Swaps in a minibinder against a lytic transglycosylase domain

The target is a lytic transglycosylase domain-containing protein from Alteromonadales.

Target sequence: MKWYDRAIFTLAKVGYLNDVDLRFPLGFESEITHYAGQQKINPAWAFAITRRESSFMSDANSPAGAKGLMQIMPGTAKQLARKKVSNRYLFKAKNNIKLGTKYLRDLLDRHDGNQVLATAAYNAGPYRVKSWLKNAESLPADVWIETIPFKETREYVKSVLAYQQIYQHKVGQAASLFDHIIAMSINE

Starting binder sequence: SSLSYEEQHRELDRQFDREREQFSVRFRRLFSSENATEESVRRLNRQFDRMVDEFDARFDRLDRLQ

The two are predicted to dock like this:
């Protein structure tokens, strides 16, 4: 059974209107829509990342030191802002979303627009994803996801893709994300 | 006798971390209660945002004295 069958099953579970609105709020909608637009990325993807990273809790702070709504590491923030920024800066929703959507754009560019690779890199870092692609044969994206060595990253990518399908529905986008993923190939 | 800029900055950082941790408890309690609503989550996020703004103002005042 392919992993996207489980993602479809998750969508069926959240098909109840009350559960969808509670489980998948359009949190920080104006900020996410604005900054995703500035970065020319799908806002549904940014909603999905934020939902997975913090559940829209602006105070989120991981044991590893990731901060705020999109769980940005201070080192990543320094690179994106081209200056050191305070933890308080990262806990401000507007600042966090601005940097997080900028990071998603950077990761897309590193992976030639491949959102599956960019999503994996958001969790595991771009250098680990690059190393996983070395000497890899071309694989369909859904198969490649199952080859990700880190269980955490594998589950992260599946969750974000499932969440993005939900958010695409909530923002009125008709295209099926899973049909796109089935057609996609992952290469070195 | 008076605290240095660096000592005052560290004290403000510690105070901010304590306030953030208190919010962390409130957030975890809200989501574990199954009584979370979109409005209650939004309200708690607004309160957190105002707390961060308050500390930004305190840090700005400290920086102006530097």
């Amino acid at each position: 059974m392919k992993w996207y069958d489980r993602a479809i099953f998750t969508l069926a579970k959240v098909g109840y209107l009350n559960d969808v609105d509670l489980r998948f709020p359009l949190g920080f909608e104006s900020e996410i829509t604005h900054y995703a637009g500035q970065q020319k990325i799908n806002p549904a993807w940014a909603f999905a990342i934020t939902r997975r990273e913090s559940s829209f809790m602006s105070d989120a702070n991981s044991p590893a030191g990731a901060k705020g709504l999109m769980q940005i590491m201070p080192g990543t923030a320094k690179q994106l802002a081209r200056k050191k920024v305070s933890n308080r800066y990262l806990f401000k929703a507007k600042n966090n979303i601005k940097l997080g959507t900028k990071y998603l754009r950077d990761l897309l560019d590193r992976h030639d627009g491949n959102q599956v690779l960019a999503t994996a890199a958001y969790n595991a870092g771009p250098y680990r994803v690059k190393s996983w692609l070395k000497n890899a044969e071309s694989l369909p994206a859904d198969v490649w996801i199952e080859t990700i060595p880190f269980k955490e990253t594998r589950e992260y990518v599946k969750s974000v893709l499932a969440y993005q399908q939900i958010y695409q529905h909530k923002v009125g986008q008709a295209a099926s994300l899973f049909d796109h993923i089935i057609a996609m190939s992952i290469n070195e | 006798s008076s605290l240095s800029y660096e000592e005052q900055h560290r004290e403000l950082d510690r105070q901010f971390d304590r306030e953030r941790e208190q919010f962390s408890v409130r957030f975890r309690r809200l989501f574990s209660s199954e009584n979370a609503t979109e409005e209650s989550v939004r309200r708690l996020n607004r309160q957190f945002d105002r707390m961060v703004d308050e500390f930004d103002a305190r840090f700005d005042r400290l920086d102006r004295l530097q």

Every structure and outcome here is a computed prediction, and none has been checked by experiment.

1. The binder takes valine in place of Asp13 and valine in place of Ala36. Predicted binding is far weaker, and the variant has no reliable pose. Asp13, on the first helix, forms a salt bridge with target Arg88 that valine cannot make, while Ala36, in the loop, only grazes target Leu22. The lost charge pair is a plausible cause, but the swaps are not tested apart. The starting design remains the incumbent.

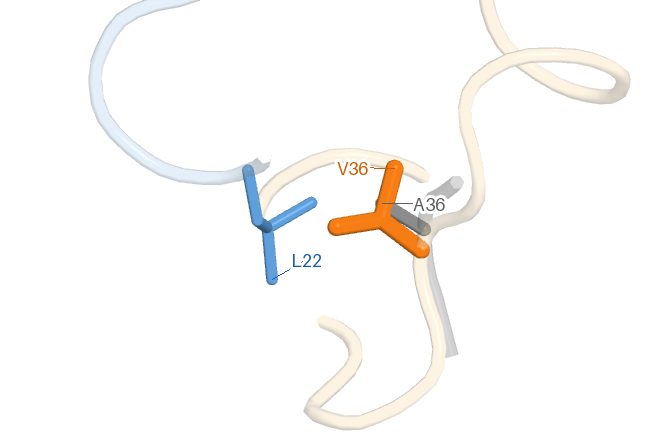
Valine in place of Ala36 near target Leu22, drawn on the incumbent's pose, with the old side chain gray, the new one orange and target residues blue. Each close-up shows one of several predicted models, with close polar atoms joined by dashes; the discussion ignores those that don't recur across predictions.

2. Tyrosine goes in place of Phe31 and glutamine in place of Glu38. The calculation favors the pair. On the first helix, Tyr31 keeps the old contact with target Met57 and also reaches target Ser55, hydrogen bonding to its backbone. On the second helix, Glu38 rests against target Pro25, and Gln38 adds a hydrogen bond to the backbone of target Asp21. Both swaps supply a donor the old side chain lacks, which may suit the exposed backbone here. Binder Val52 also picks up target Arg88. This variant becomes the incumbent.

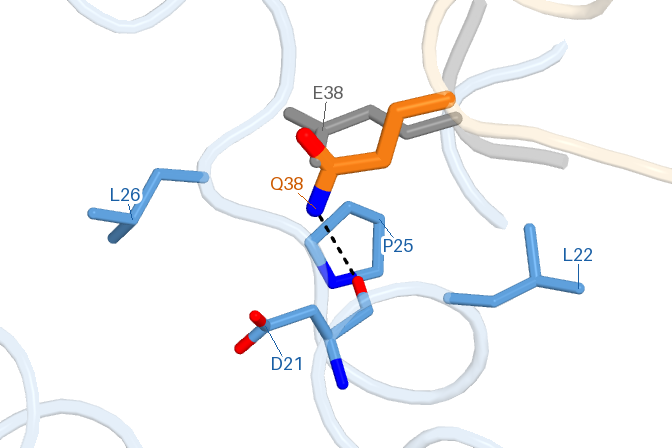
Glutamine in place of Glu38, with target Asp21, Leu22, Pro25 and Leu26.

3. With leucine in place of Ala36 and leucine in place of Val52, predicted binding is stronger. Leu36 has no more hold on target Leu22 than alanine does. Leu52, on the second helix, keeps valine's contacts with target Arg88 and Lys92 and extends to target Phe91, although binder Arg20 leaves target Asn61. A longer hydrophobic side chain plausibly fits better against that ring and the aliphatic stems beside it, but its share of the gain is not isolated. Both leucines carry forward.

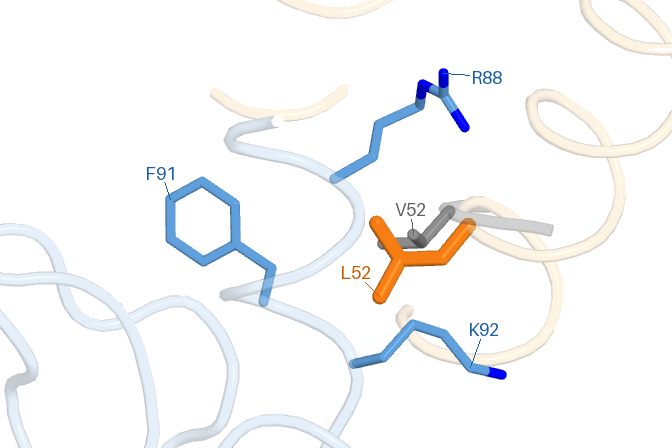
Leucine in place of Val52, with target Arg88, Phe91 and Lys92.

4. This trial puts tyrosine in place of Phe16 and serine in place of Phe23, both on the first helix. Predicted binding is weaker. Phe16 lies against target Arg88 and Phe91, whereas Tyr16 retains only Arg88. Position 23 merely brushes target Asp59 with either side chain. The lost ring contact could explain the decline, as could poorer packing within the binder once Phe23 is gone. The incumbent stays.

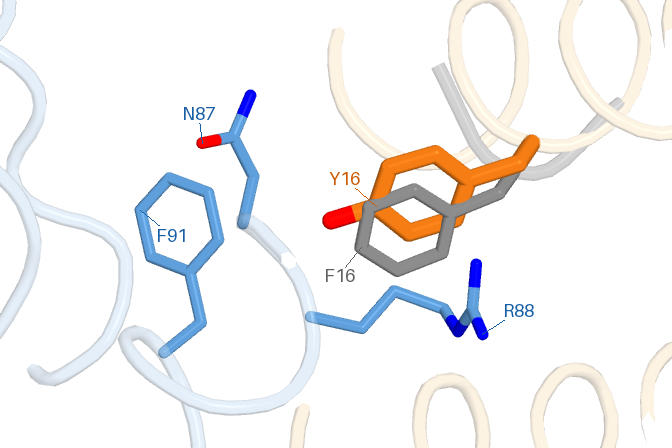
Tyrosine in place of Phe16, with target Asn87, Arg88 and Phe91.

5. Tryptophan in place of Phe16 comes with phenylalanine in place of Leu52. Predicted binding is essentially unchanged. Trp16 still covers target Arg88 and Phe91, and Phe52 keeps leucine's partners while adding target Tyr89. The patch seems to accept larger rings without rewarding them, unless the two effects cancel. Neither swap is kept.

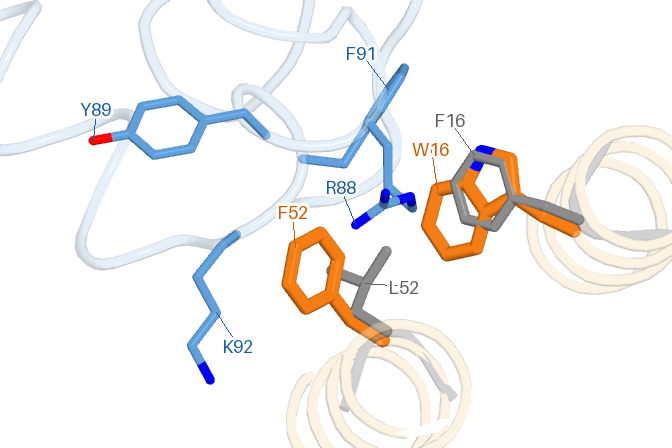
Phenylalanine in place of Leu52 and tryptophan in place of Phe16, with target Arg88, Tyr89, Phe91 and Lys92.

6. The second helix receives glutamine in place of Phe48 and aspartate in place of Leu52. The calculation heavily disfavors this variant and cannot place it with confidence. In the incumbent, Phe48 spans target Ser58, Asp59 and Phe91, and Leu52 meets Phe91 one turn along. Polar side chains probably cost too much to bury here, even with target Arg88 and Lys92 near the aspartate. The incumbent stands.

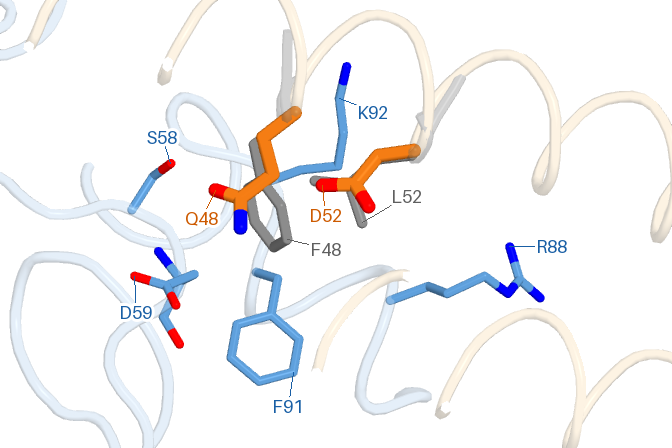
Glutamine in place of Phe48 and aspartate in place of Leu52, drawn on the incumbent's pose with target Ser58, Asp59, Arg88, Phe91 and Lys92.

7. Lysine goes in place of Phe27 and lysine in place of Gln38. Predicted binding weakens. Lys27, on the first helix, keeps the ring's contacts with target Met57 and Asp59 and adds a salt bridge to Asp59, but Lys38 lets go of target Asp21 and Pro25. Binder Tyr31 and Asn45 lose backbone hydrogen bonds to target Ser55 and Phe56, respectively, and Asn45 leaves target Phe28. This loosening near the binder's loop apparently outweighs the new bridge and added contacts at binder Arg20 and Asp56. Both lysines are dropped.

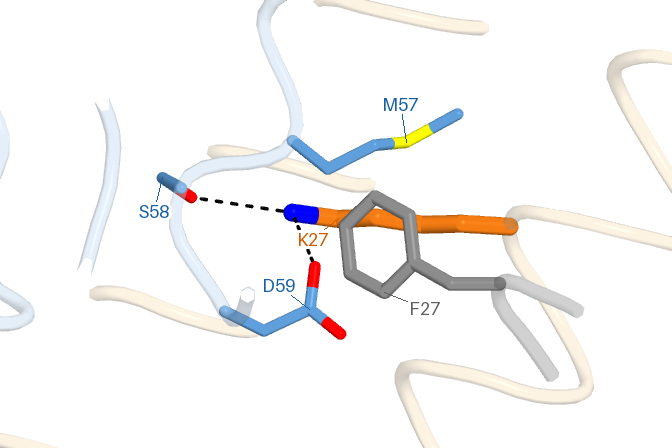
Lysine in place of Phe27, with target Met57, Ser58 and Asp59.

8. The swaps are isoleucine in place of Ser24 and valine in place of Leu52. Predicted binding is much weaker, and the binder adopts a different pose. Ser24, on the first helix, sits at the fringe of target Asp59, while Ile24 lands on target Leu139 and Thr147. Position 52 leaves target Arg88, Phe91 and Lys92 and just grazes target Pro149. Earlier designs hold the original site with Val52, so suspicion falls on the isoleucine or the combination. The incumbent is retained.

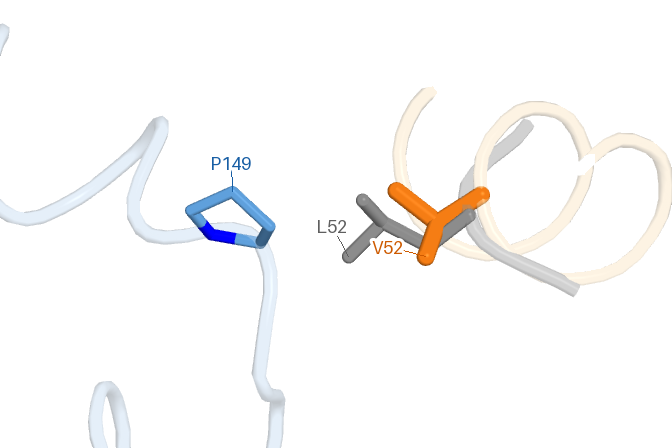
Valine in place of Leu52 near target Pro149, with the incumbent laid onto the variant's pose.

9. Arginine in place of Phe27 is paired with arginine in place of Phe48. The pair is sharply disfavored by the calculation, which finds no dependable pose. Both rings border target Asp59, so a positive charge might seem suitable, but they also cover target Met57 and Phe91, respectively. Losing that hydrophobic cover likely costs more than a salt bridge could return. Neither arginine carries forward.

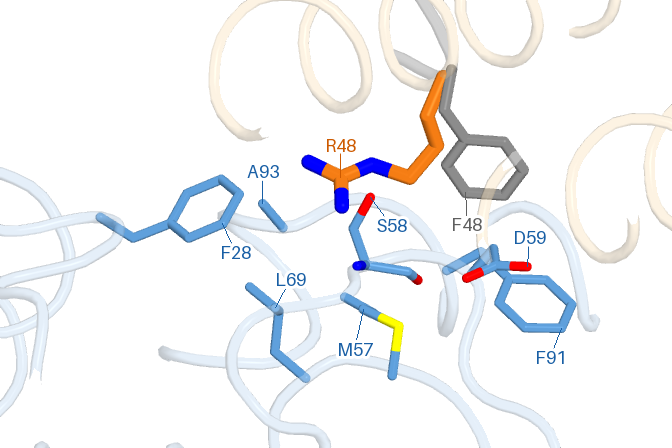
Arginine in place of Phe48, drawn on the incumbent's pose with nearby target residues including Ser58, Asp59 and Phe91.

10. With tyrosine in place of Gln38 and leucine in place of Phe48, predicted binding falls steeply, and no trustworthy pose emerges. The swaps remove the amide that bonds to the backbone of target Asp21 and the ring that reaches target Ser58, Asp59 and Phe91. Leucine is hydrophobic but smaller and not flat, so shape may matter at position 48, though Tyr38 could equally be responsible. The incumbent holds.

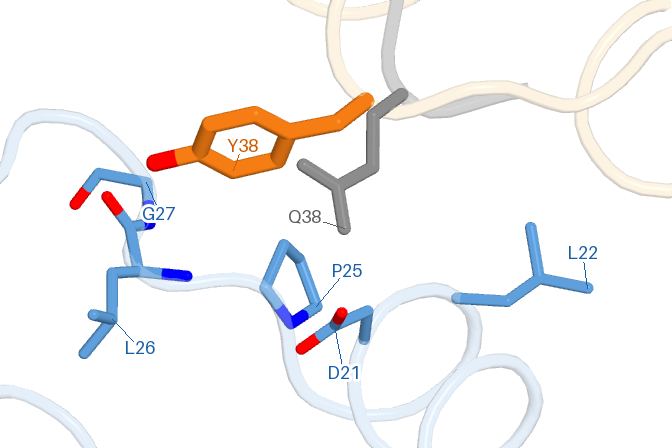
Tyrosine in place of Gln38, with target Asp21, Leu22, Pro25, Leu26 and Gly27.

11. The binder takes proline in place of Asp49 and lysine in place of Phe59, both on the second helix. Predicted binding is far weaker, with the pose left uncertain. Asp49 pairs with target Lys92, and Phe59 lies against target Arg88. Proline removes the charge and tends to kink a helix, while lysine would bring a like charge toward the arginine. Either could account for the result, and both are discarded.

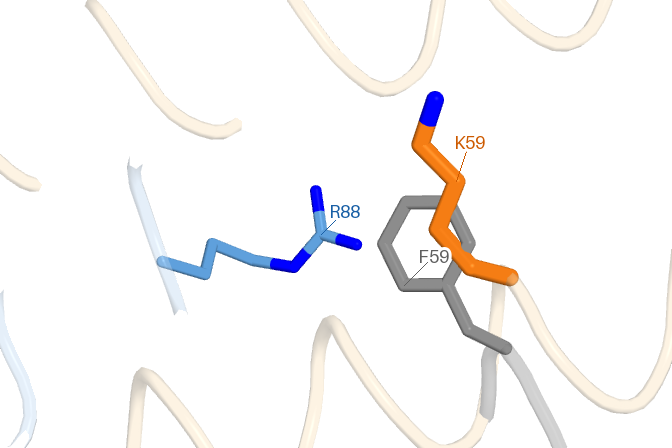
Lysine in place of Phe59, with target Arg88.

12. Lysine goes in place of Arg20 and methionine in place of Phe48. The calculation disfavors the pair. Lys20, on the first helix, keeps arginine's contact with target Phe91 and adds a hydrogen bond to the backbone of target Asp59, a residue that binder Ser24 now bonds with too. Met48 touches the same residues as the ring it replaces. The contacts do not explain the decline, though flexible methionine may fill the space less snugly. The incumbent stays.

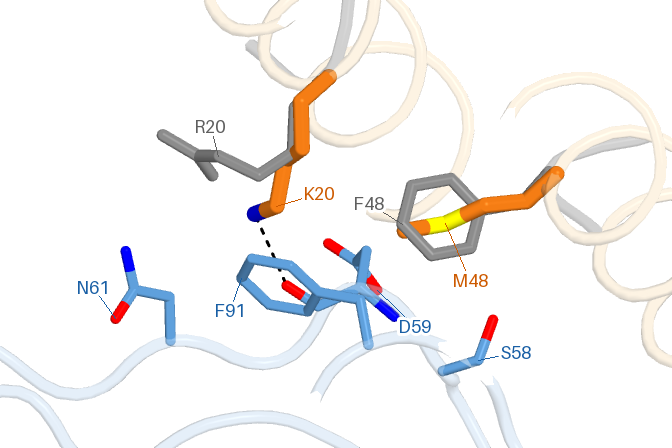
Methionine in place of Phe48 and lysine in place of Arg20, with target Ser58, Asp59, Asn61 and Phe91.

13. This trial puts leucine in place of Phe16 and tryptophan in place of Phe59. Predicted binding is much weaker. Both positions still touch target Arg88, but Leu16 loses target Phe91. New contacts from binder Arg20 to target Asn61 and binder Asp56 to target Lys92 do not compensate. Tyrosine and leucine at position 16 both miss Phe91 in disfavored variants, while tryptophan keeps it in a neutral one. That suggests the contact matters, although each comes with a second swap. The incumbent is unchanged.

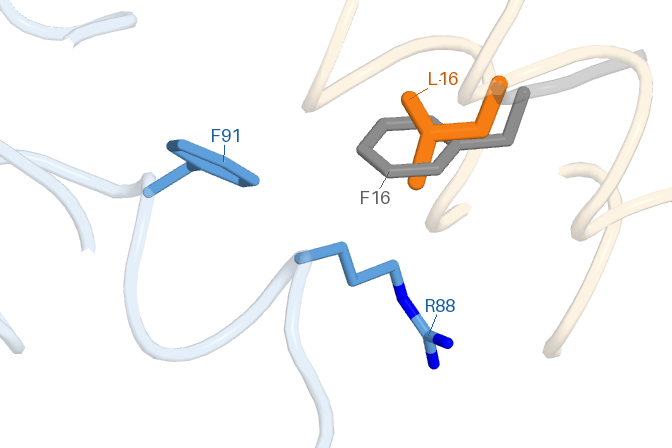
Leucine in place of Phe16, with target Arg88 and Phe91.

14. Isoleucine in place of Phe23 comes with tyrosine in place of Phe48. The calculation strongly disfavors the variant and yields no credible pose. Phe23 scarcely meets target Asp59, so any role it has is probably within the binder. Tyrosine keeps the ring at position 48 but adds a hydroxyl that may fit poorly among target Ser58, Asp59 and Phe91. Neither swap is adopted.

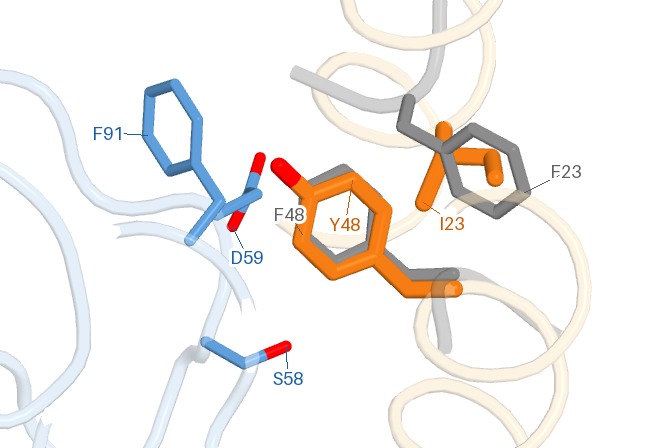
Tyrosine in place of Phe48 and isoleucine in place of Phe23, drawn on the incumbent's pose with target Ser58, Asp59 and Phe91.

15. The swaps are methionine in place of Leu36 and, again, tyrosine in place of Phe48. Predicted binding drops a long way. Met36 makes fuller contact with target Leu22 and Tyr48 keeps phenylalanine's partners, but binder Asp49 loses its salt bridge to target Lys92. These changes hardly explain so large a drop. Tyr48 is common to this trial and the previous one, which points toward the hydroxyl without isolating it. The incumbent remains.

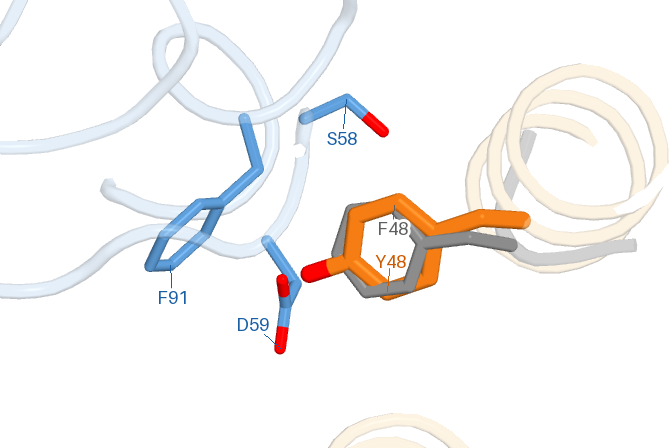
Tyrosine in place of Phe48, with target Ser58, Asp59 and Phe91.

16. With isoleucine in place of Thr37 and glutamine in place of Asn45, predicted binding is weaker. Loop position 37 gives up a faint contact with target Leu22. On the second helix, Gln45 keeps target Phe28 and a hydrogen bond to target Ser58, but loses asparagine's bonds to the backbone of target Phe56 and Ser58. Binder Gln38 and Asp49 lose their partners too, while binder Arg20 and Asp56 gain contacts. The longer amide may push this stretch of helix out of position. Both swaps are set aside.

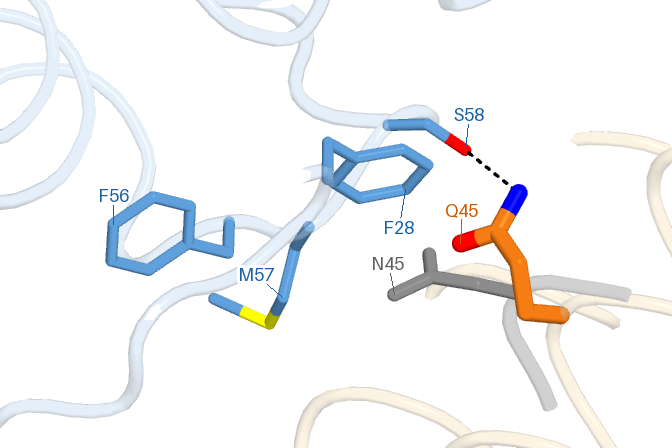
Glutamine in place of Asn45, with target Phe28, Phe56, Met57 and Ser58.

17. Serine goes in place of Thr37 and glutamate in place of Asp49. Predicted binding is stronger. Ser37 has no lasting target contact. Glu49 trades aspartate's salt bridge with target Lys92 for packing against that lysine and a hydrogen bond to the backbone of target Ala93, plausibly through its extra reach. Binder Tyr31 gains a bond to the backbone of target Phe56, and binder Arg42 settles on target Phe28 and pairs with target Glu31. Binder Gln38 loses its bond to target Asp21, and Asn45 loses its backbone bonds, so those seem dispensable. Neither swap can be credited alone, and this variant becomes the incumbent.

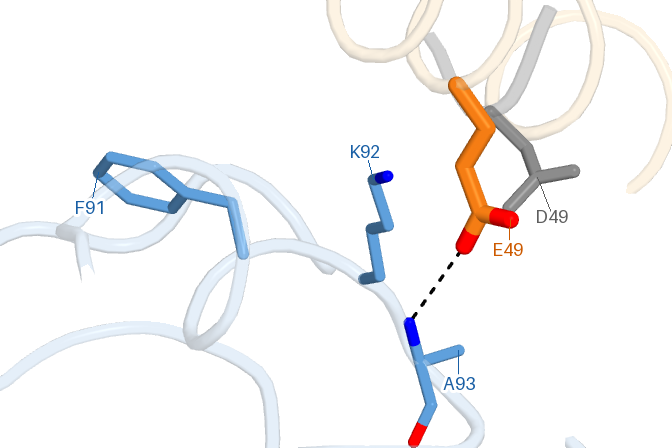
Glutamate in place of Asp49, with target Phe91, Lys92 and Ala93.

The best design overall is that of trial 17, carrying Tyr31, Leu36, Ser37, Gln38, Glu49 and Leu52. Its predicted binding is far stronger than the starting design's, and its interface is modelled with confidence.

Final binder sequence: SSLSYEEQHRELDRQFDREREQFSVRFRRLYSSENLSQESVRRLNRQFERMLDEFDARFDRLDRLQ

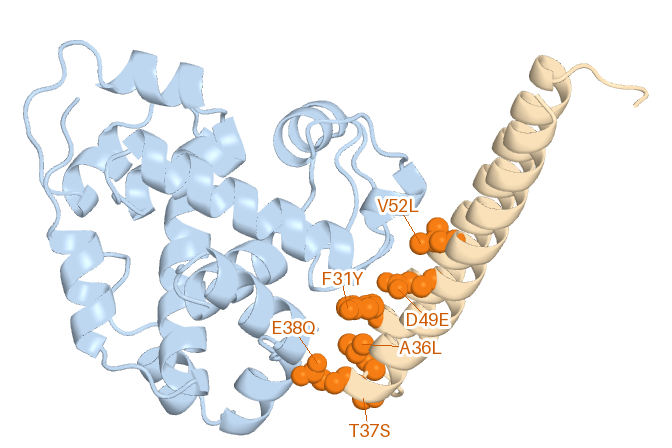
The final complex, with the target pale blue, the binder pale orange and the side chains that differ from the start as orange spheres.

The predictions favor a hydrophobic cluster around target Phe91 and Arg88, with the caveat that every swap is tested in a pair. Phenylalanine is preferred at binder position 48, where every replacement appears in a disfavored variant. Position 16 suits a nonpolar ring that reaches Phe91, and position 52 suits leucine or possibly phenylalanine. Binder Arg20 lies against Phe91, and binder Phe59 against Arg88. Acidic side chains line this patch: binder Asp53 and Asp56 pair with target Lys92, Asp56 also with Arg88, and Glu49 reaches the backbone of target Ala93.

Along the target's loops, the calculation favors packing combined with hydrogen bond donors. Binder Phe27 and Arg28 cover target Met57, with Arg28 bridging to target Asp59, and Tyr31 bonds to the backbone of target Ser55 and Phe56. Binder Gln38 rests on target Pro25 and bonds to the backbone of Leu26. Binder Arg42 and Asn45 lie on target Phe28 and engage target Glu31 and Ser58, respectively.

The predictions argue against polar or charged side chains in the hydrophobic cluster, a hydroxyl on the ring at position 48, proline within the second helix and lysine facing target Arg88. Added contacts alone are a poor guide, since several disfavored variants gain hydrogen bonds or salt bridges.